# Substitutions in a nanobody against holo-[acyl-carrier-protein] synthase

The target, holo-[acyl-carrier-protein] synthase from *Inhella*: MPEVVGLGTDLCEISRMAEALARHGDRFAEKVLGPQELVLFAARRARAPARGAAFLATRFAAKEALAKALGTGMRPPMGFQACELLPNEAGQPEWHWHGALAELMKMRGWRALVSVSDERTLASATVLLQKEN

The starting nanobody (VHH): QVQLQESGGGLVQAGGSLRLSCAASGSLSDFFAVGWYRQAPGKQRELVAHSVIYFPDDYADSVKGRFTISRDNAKNTVYLQMNSLKPEDTAVYYCNAIRIATPRGTDSYWGQGTQVTVSS

Folding the sequences together gives this model.
Amino acid sequence: MPEVVGLGTDLCEISRMAEALARHGDRFAEKVLGPQELVLFAARRARAPARGAAFLATRFAAKEALAKALGTGMRPPMGFQACELLPNEAGQPEWHWHGALAELMKMRGWRALVSVSDERTLASATVLLQKEN
Amino acid sequence: QVQLQESGGGLVQAGGSLRLSCAASGSLSDFFAVGWYRQAPGKQRELVAHSVIYFPDDYADSVKGRFTISRDNAKNTVYLQMNSLKPEDTAVYYCNAIRIATPRGTDSYWGQGTQVTVSS
Repeated sequence: MPEVVGLGTDLCEISRMAEALARHGDRFAEKVLGPQELVLFAARRARAPARGAAFLATRFAAKEALAKALGTGMRPPMGFQACELLPNEAGQPEWHWHGALAELMKMRGWRALVSVSDERTLASATVLLQKEN
Repeated sequence: QVQLQESGGGLVQAGGSLRLSCAASGSLSDFFAVGWYRQAPGKQRELVAHSVIYFPDDYADSVKGRFTISRDNAKNTVYLQMNSLKPEDTAVYYCNAIRIATPRGTDSYWGQGTQVTVSS
């Protein structure tokens, strides 16, 4: 059986993201999201500003949950730019690792499962970090 | 520019011990991760032991309980203490160090290797 290395969960108010976007503009989104996530964000926002804010909230929550599962907080090797959460061919969220976080995952043989959800006012994420053989 | 230099390799009988050293030309505290790899003739290079900030040291299953990685920051040196050596531990041993360069990238440095030969 895969060894569980860590578990993290996080909740993010969608209004918090909307307010941050209104106050700081796209620079805030660029801090939280990687380049490929920004493409998805732009597409969601083009349909409606609320969809952009919800997308941003799911990624913020997912990356915070990952930081909790790692036990590092948002500090190296973890950080908002250390990873991206992108849909795979089936449309399911899948992690793409970068930099020191990619090195850590490779060296330790770790993988992360993630579930994200959002409803009206709230985004949630749960991350299960496992050692894979 | 960071340079890594391994030493302490040699010929040893099975059951014996060796301590490998890896001297760094820069400060060890600047590295996110340091580790030891080995490569036997005709085999792929494999991770043996590594030390990553904020995480416990980790080891390949084949060496757990026999090998210990450590750092001496004052001497900018990484060590691999190898006990209960077996002929299958025979390989060239390489030191590796990884520095965070950007939020999305790293710099990786390698030593030139030191030969360890374990006779039966």

Residues are numbered sequentially along each chain, not by an antibody scheme. Every structure was predicted, and changes in binding were judged by a computed score, with nothing measured in the lab.

The site centered on a target helix bearing Ala100, Glu103, Leu104, Met107 and Arg108. Around it lay loop residues Thr72, Arg75, Pro76, Pro77, Gln81, His98 and Gly99, and strand residues Glu84, Trp110 and Lys131. The nanobody's CDR2 faced Arg108 and the loop around Arg75, CDR1 lay against the helix, and CDR3 reached toward Glu84. Each mutant was made from, and compared with, the best design so far, called the parent.

## Tyr54Phe and Thr106Ile

Pairing Tyr54Phe in CDR2 with Thr106Ile in CDR3 gave a mutant that was inferior by the score. Tyr54 had rested against target Arg75, whereas Phe54, lacking the hydroxyl, only grazed Arg75 and Pro76. Ile106 kept the threonine's contacts with target Gly99 and Ala100 and added Glu103, but binder Ile100 lost target Pro76. Both substitutions removed a hydroxyl near a charged residue, and either could have been responsible.

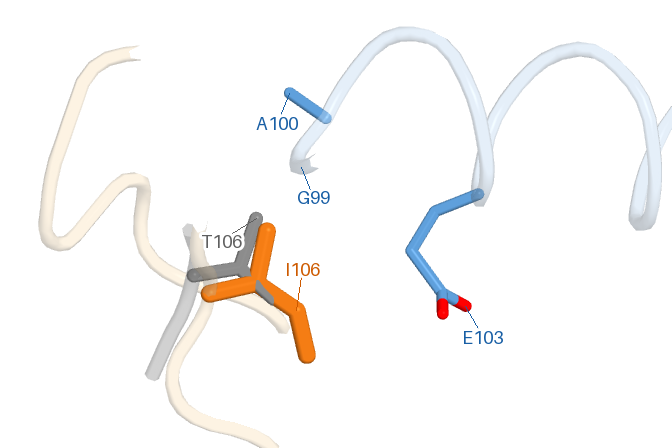
Thr106Ile, with the old side chain in gray, the new one in orange and target Gly99, Ala100 and Glu103 in blue. These views use one predicted model apiece and draw its polar contacts as dashes; the text goes by what most predictions agree on, which may be fewer bonds.

## Tyr54Lys

Tyr54Lys was inferior to the parent by the score. An aromatic ring can lie against an arginine's flat guanidinium group, which may be why tyrosine suited target Arg75. Lysine gave up that packing and put a positive charge nearby, so repulsion probably added to the loss.

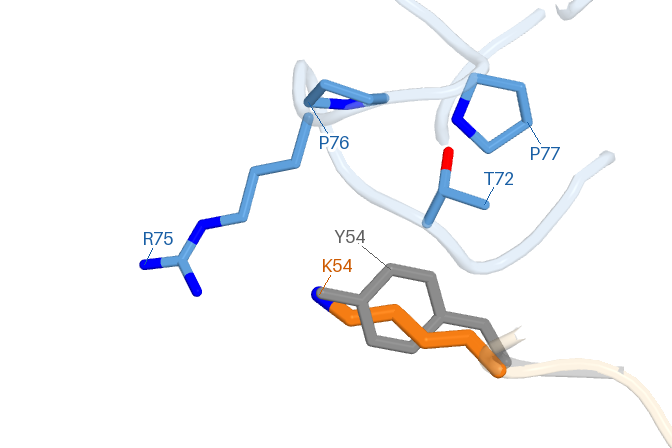
Tyr54Lys beside target Thr72, Arg75, Pro76 and Pro77.

## Phe55Val and Asp58Glu

With Phe55Val and Asp58Glu, both in CDR2, the mutant was far inferior by the score, and the model could not place it reliably. Phe55 had nestled among target Thr72, Pro77, Leu104 and Trp110, while Asp58 had touched Arg108 and formed a salt bridge with Lys131. Valine may have been too small for that largely hydrophobic pocket, though the longer acid at 58 could also have contributed.

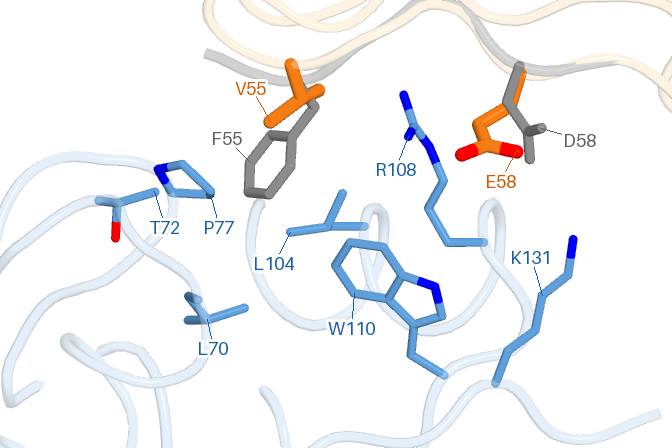
Phe55Val and Asp58Glu laid onto the parent's pose, with target Leu70, Thr72, Pro77, Leu104, Arg108, Trp110 and Lys131.

## His50Leu

The score rated His50Leu, in CDR2, far inferior, and no dependable binding pose emerged. His50 had lain against target Met107 and Arg108 and hydrogen-bonded to the arginine. Leucine might suit methionine, but its side chain cannot accept a hydrogen bond, which suggests that Arg108 needed a polar partner here.

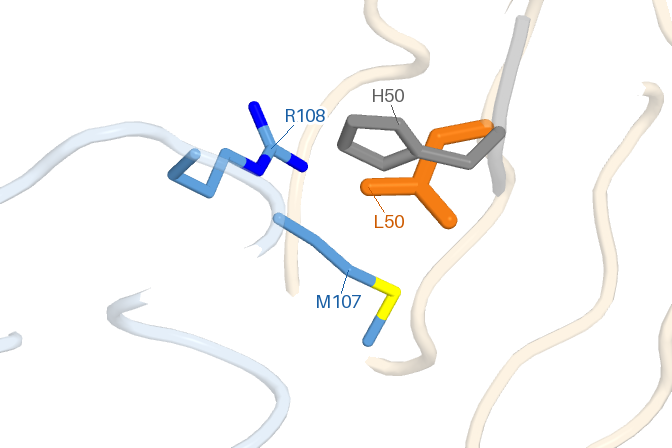
His50Leu next to target Met107 and Arg108.

## His50Asp

His50Asp was superior by the score and became the parent. Aspartate still touched target Met107 and Arg108, and the hydrogen bond to Arg108 became a salt bridge. A short acid facing the guanidinium group apparently outweighed the loss of contact between binder Ile98 and target Met107.

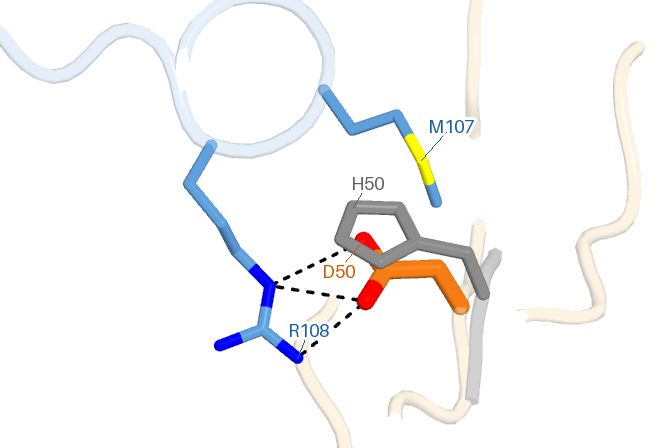
His50Asp next to target Met107 and Arg108.

## Tyr54His and Gly105Ser

Combining Tyr54His with Gly105Ser in CDR3 produced a mutant superior by the score, and both substitutions were carried forward. Histidine, another polar ring, sat against target Arg75 as tyrosine had. Ser105, like the glycine, only brushed target Gly99. Elsewhere, binder Pro103 gained contact with target Gln81, and binder Asp58 lost its salt bridge to target Lys131. These shifts did not clearly explain the gain, and neither substitution was tested alone.

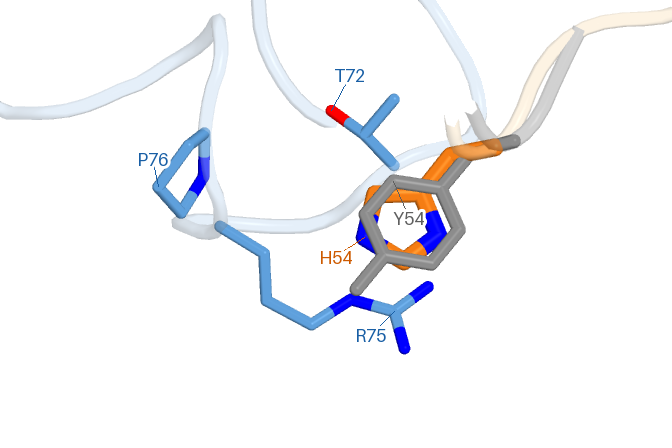
Tyr54His beside target Thr72, Arg75 and Pro76.

## Ile53Val

Ile53Val, in CDR2, was about level with the parent by the score and was not kept. Ile53 had only skimmed target Pro76 and Pro77, and the shorter valine made no consistent contact, so there was probably little to lose. Binder Phe32 and Pro103 also let go of target Glu103 and Gln81, respectively, at no evident cost.

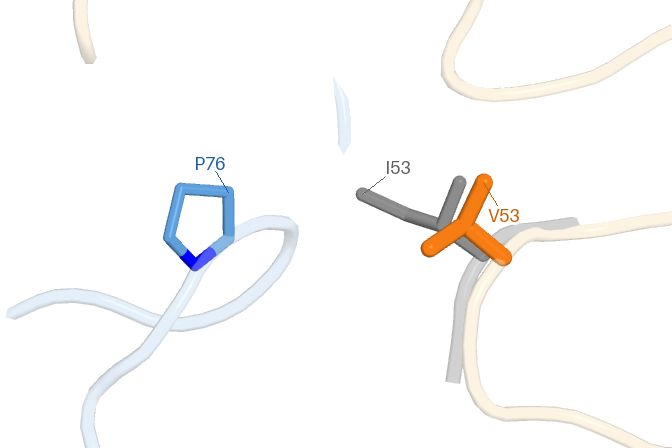
Ile53Val near target Pro76.

## Ile100Glu and Ser105Arg

Two CDR3 substitutions, Ile100Glu and Ser105Arg, together proved inferior by the score. Ile100 had covered target Pro76 and Ala100, a nonpolar surface poorly suited to a carboxylate, and Glu100 kept only a faint touch on Pro76. Arg105 stayed marginal at target Gly99. Binder Phe32 also lost target Pro77, and binder Pro103 and Arg104 lost target Gln81. Weaker hydrophobic packing was a plausible cause, though the arginine could not be excluded.

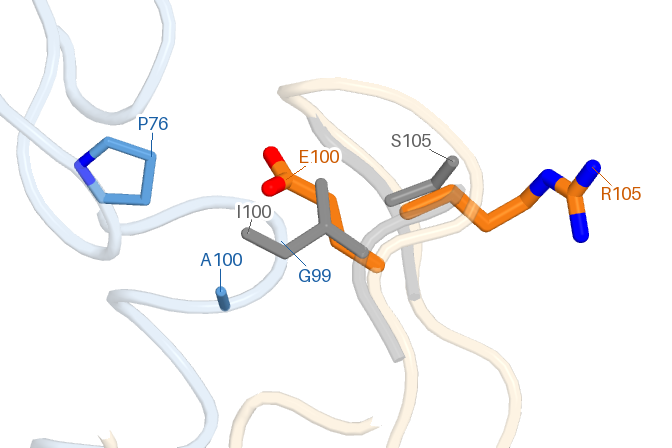
Ile100Glu and Ser105Arg with target Pro76, Gly99 and Ala100.

## Phe32Tyr and Val52Tyr

The mutant carrying Phe32Tyr in CDR1 and Val52Tyr in CDR2 was far inferior by the score, and its placement was uncertain. In the parent, Phe32 lay against target Pro77, Ala100 and Glu103, and Val52 against Leu104. Both substitutions added bulk and a hydroxyl, so crowding or an unpaired polar group at either position could have disturbed the fit.

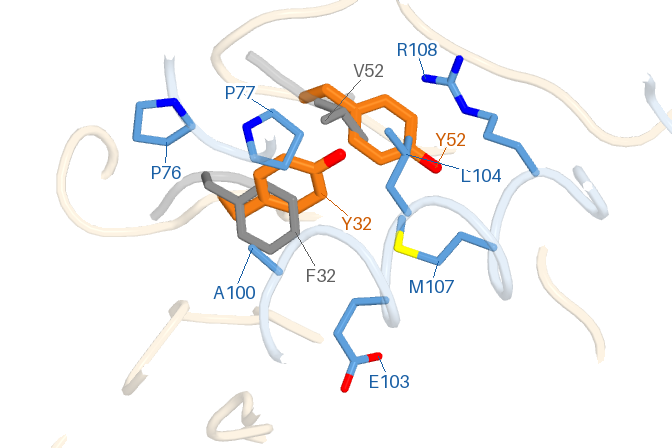
Phe32Tyr and Val52Tyr laid onto the parent's pose, with target Pro76, Pro77, Ala100, Glu103, Leu104, Met107 and Arg108.

## Val52Trp

By the score, Val52Trp was far inferior, again without a trustworthy pose. Tryptophan is hydrophobic like valine but much larger, so the likely problem was lack of room against target Leu104. The tyrosine tried here may have met the same limit.

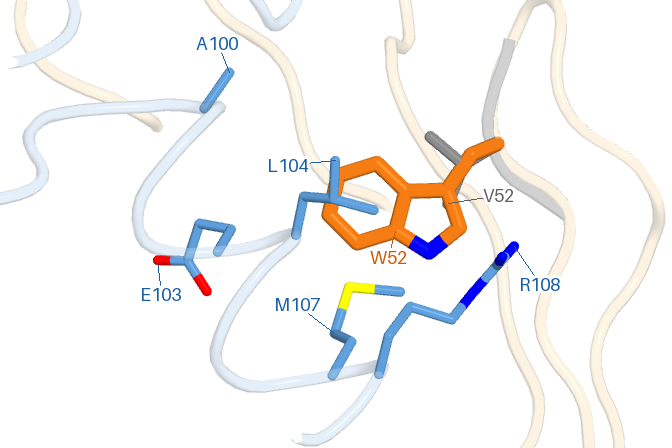
Val52Trp laid onto the parent's pose, with target Ala100, Glu103, Leu104, Met107 and Arg108.

## Ala33Tyr and Phe55Ile

Ala33Tyr in CDR1, together with Phe55Ile, was inferior by the score. Ile55 retained target Thr72, Leu104 and Trp110 but no longer reached Leu70 or Pro77, suggesting an underfilled pocket. Binder Val52 and His54 picked up target Pro77 and Thr72, respectively. Tyr33 touched target Met107 as alanine had, yet binder Leu47 and Asp50 lost that methionine, perhaps displaced by the larger ring. Binder Phe32 also lost target Glu103.

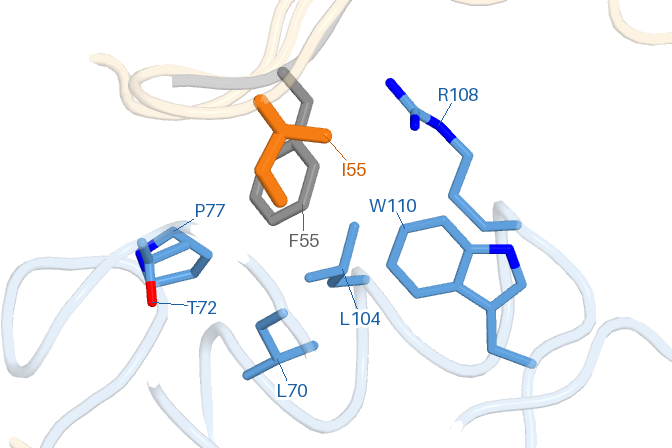
Phe55Ile among target Leu70, Thr72, Pro77, Leu104, Arg108 and Trp110.

## Asp50Glu and Arg104Tyr

Introducing Asp50Glu alongside Arg104Tyr in CDR3 left the mutant far inferior by the score. Glu50 preserved the packing on target Met107 and the salt bridge to Arg108. Binder Arg104 had formed a salt bridge with target Glu84, a hydrogen bond with His98 and a backbone hydrogen bond with Gly99. Tyrosine lost all of these, although it still lay against Pro35, Gln81 and His98 and hydrogen-bonded to Gln81. Binder Thr106 also lost a hydrogen bond to target Glu103. The broken polar network probably mattered, but the longer acid may have hurt too.

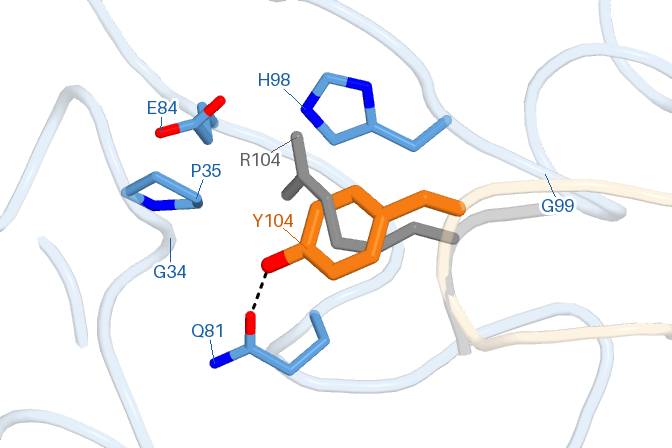
Arg104Tyr with target Gly34, Pro35, Gln81, Glu84, His98 and Gly99.

## Phe55Ser and Arg104Lys

Phe55Ser with Arg104Lys came out far inferior by the score, and the model settled on no convincing complex. Serine is too small and polar to replace a phenyl ring against target Leu104 and Trp110. Lysine kept the charge that had paired with target Glu84, but it offers fewer hydrogen-bond donors than arginine. Their separate effects remained unknown.

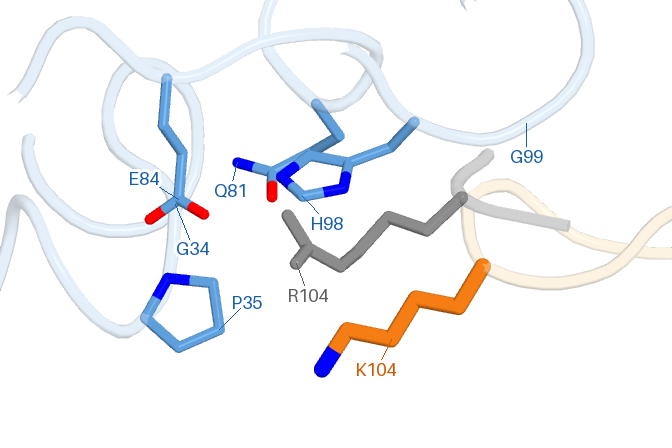
Arg104Lys laid onto the parent's pose, with target Gly34, Pro35, Gln81, Glu84, His98 and Gly99.

## Val52Ile and Ile53Phe

The score put the Val52Ile and Ile53Phe mutant roughly on a par with the parent, which was retained. Ile52 reached beyond target Leu104 to Met107 and Arg108, so an extra carbon seemed to fit where large rings had not. Phe53 found no lasting contact. Binder Asp58 switched its salt bridge from target Arg108 to Lys131, while binder Phe55 lost target Leu70 and binder Pro103 lost target Gln81. Gains and losses may have canceled.

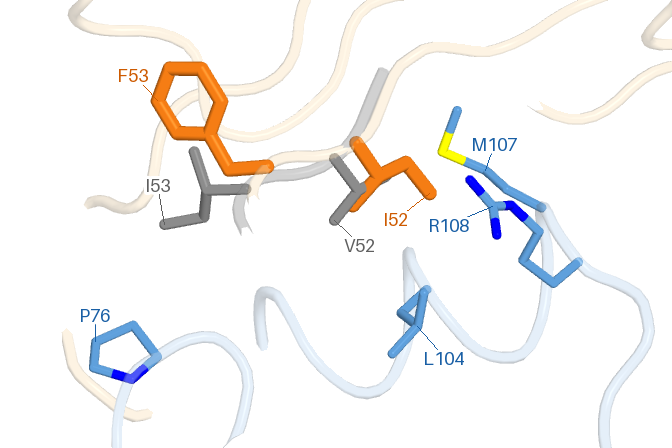
Val52Ile and Ile53Phe with target Pro76, Leu104, Met107 and Arg108.

## Asp50Asn and Arg104Tyr

Asp50Asn combined with Arg104Tyr was inferior by the score. Neutral Asn50 hydrogen-bonded to target Arg108 in place of the salt bridge, and binder Asp58 also lost its bridge to that arginine. Tyr104 again could not pair with target Glu84, but this time kept the backbone hydrogen bond to Gly99.

This mutant differed from the earlier Tyr104 mutant only at position 50, and it fell less far. In that background, asparagine was better tolerated than glutamate, which suggests that side-chain length mattered as well as charge.

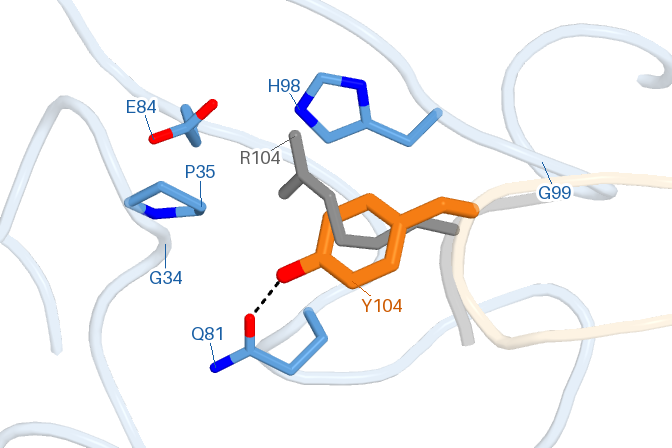
Arg104Tyr with target Gly34, Pro35, Gln81, Glu84, His98 and Gly99.

## Asp50Asn and Pro103Asn

When Asp50Asn was paired with Pro103Asn in CDR3, the result was far inferior by the score. Asn50 hydrogen-bonded to target Arg108 and the backbone of Met107, and binder Asp58 moved its salt bridge to target Lys131, leaving Arg108 bridged to neither position. Asn103 touched target Gln81 just as proline had. Proline restricts the backbone, so its removal may have loosened CDR3, but the contacts alone did not account for so large a drop.

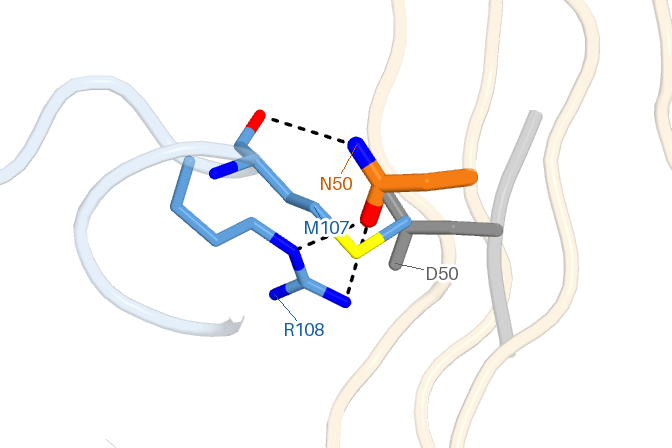
Asp50Asn next to target Met107 and Arg108.

## Ile53Leu and Ser105Thr

Ile53Leu with Ser105Thr was essentially equivalent to the parent by the score and was not adopted. Leu53 lost the isoleucine's slight contact with target Pro76 and Pro77, and Thr105, like serine, hardly met target Gly99. As with Ile53Val, binder Phe32 and Pro103 released target Glu103 and Gln81. Both substituted positions appeared peripheral enough to absorb conservative changes.

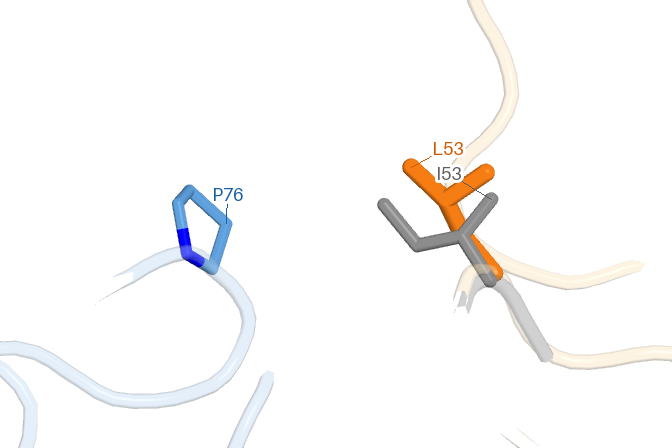
Ile53Leu near target Pro76.

## The resulting design

The best design overall carried His50Asp, Tyr54His and Gly105Ser. It was far superior to the starting nanobody by the score, and its interface was predicted with confidence.

Its sequence: QVQLQESGGGLVQAGGSLRLSCAASGSLSDFFAVGWYRQAPGKQRELVADSVIHFPDDYADSVKGRFTISRDNAKNTVYLQMNSLKPEDTAVYYCNAIRIATPRSTDSYWGQGTQVTVSS

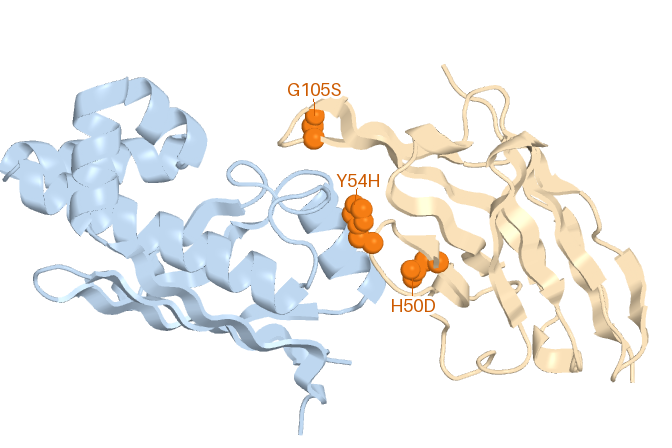
The whole final complex, with the target in pale blue, the binder in pale orange and side chains that differ from the start as orange spheres.

## What this target wants from a binder

The predictions favored a short acid at binder position 50, facing target Arg108 and supported by Asp58. His50Asp was the only improvement traced to a single substitution. At binder position 104 they favored arginine, which linked target Glu84, His98 and Gly99, although its replacements were only tested alongside other substitutions.

Between these polar anchors, the favored designs kept nonpolar side chains of the appropriate size. Binder Phe55 filled the pocket of target Leu70, Thr72, Pro77, Leu104 and Trp110, and valine or isoleucine at 52 fitted against target Leu104. Binder Phe32 and Ile100 covered the surface around target Ala100, and binder Ala33 and Leu47 met target Met107. A polar ring at 54, histidine in the best design, suited target Arg75. Position 53 tolerated several hydrophobic residues, and 105 accepted serine or threonine.

The clearest things to avoid, each predicted from a single substitution, were leucine at 50, tryptophan at 52 and lysine at 54. Paired substitutions also argued, less directly, against shrinking Phe55, enlarging Phe32 or Ala33, putting an acid at 100, or replacing Asp50, Pro103 or Arg104.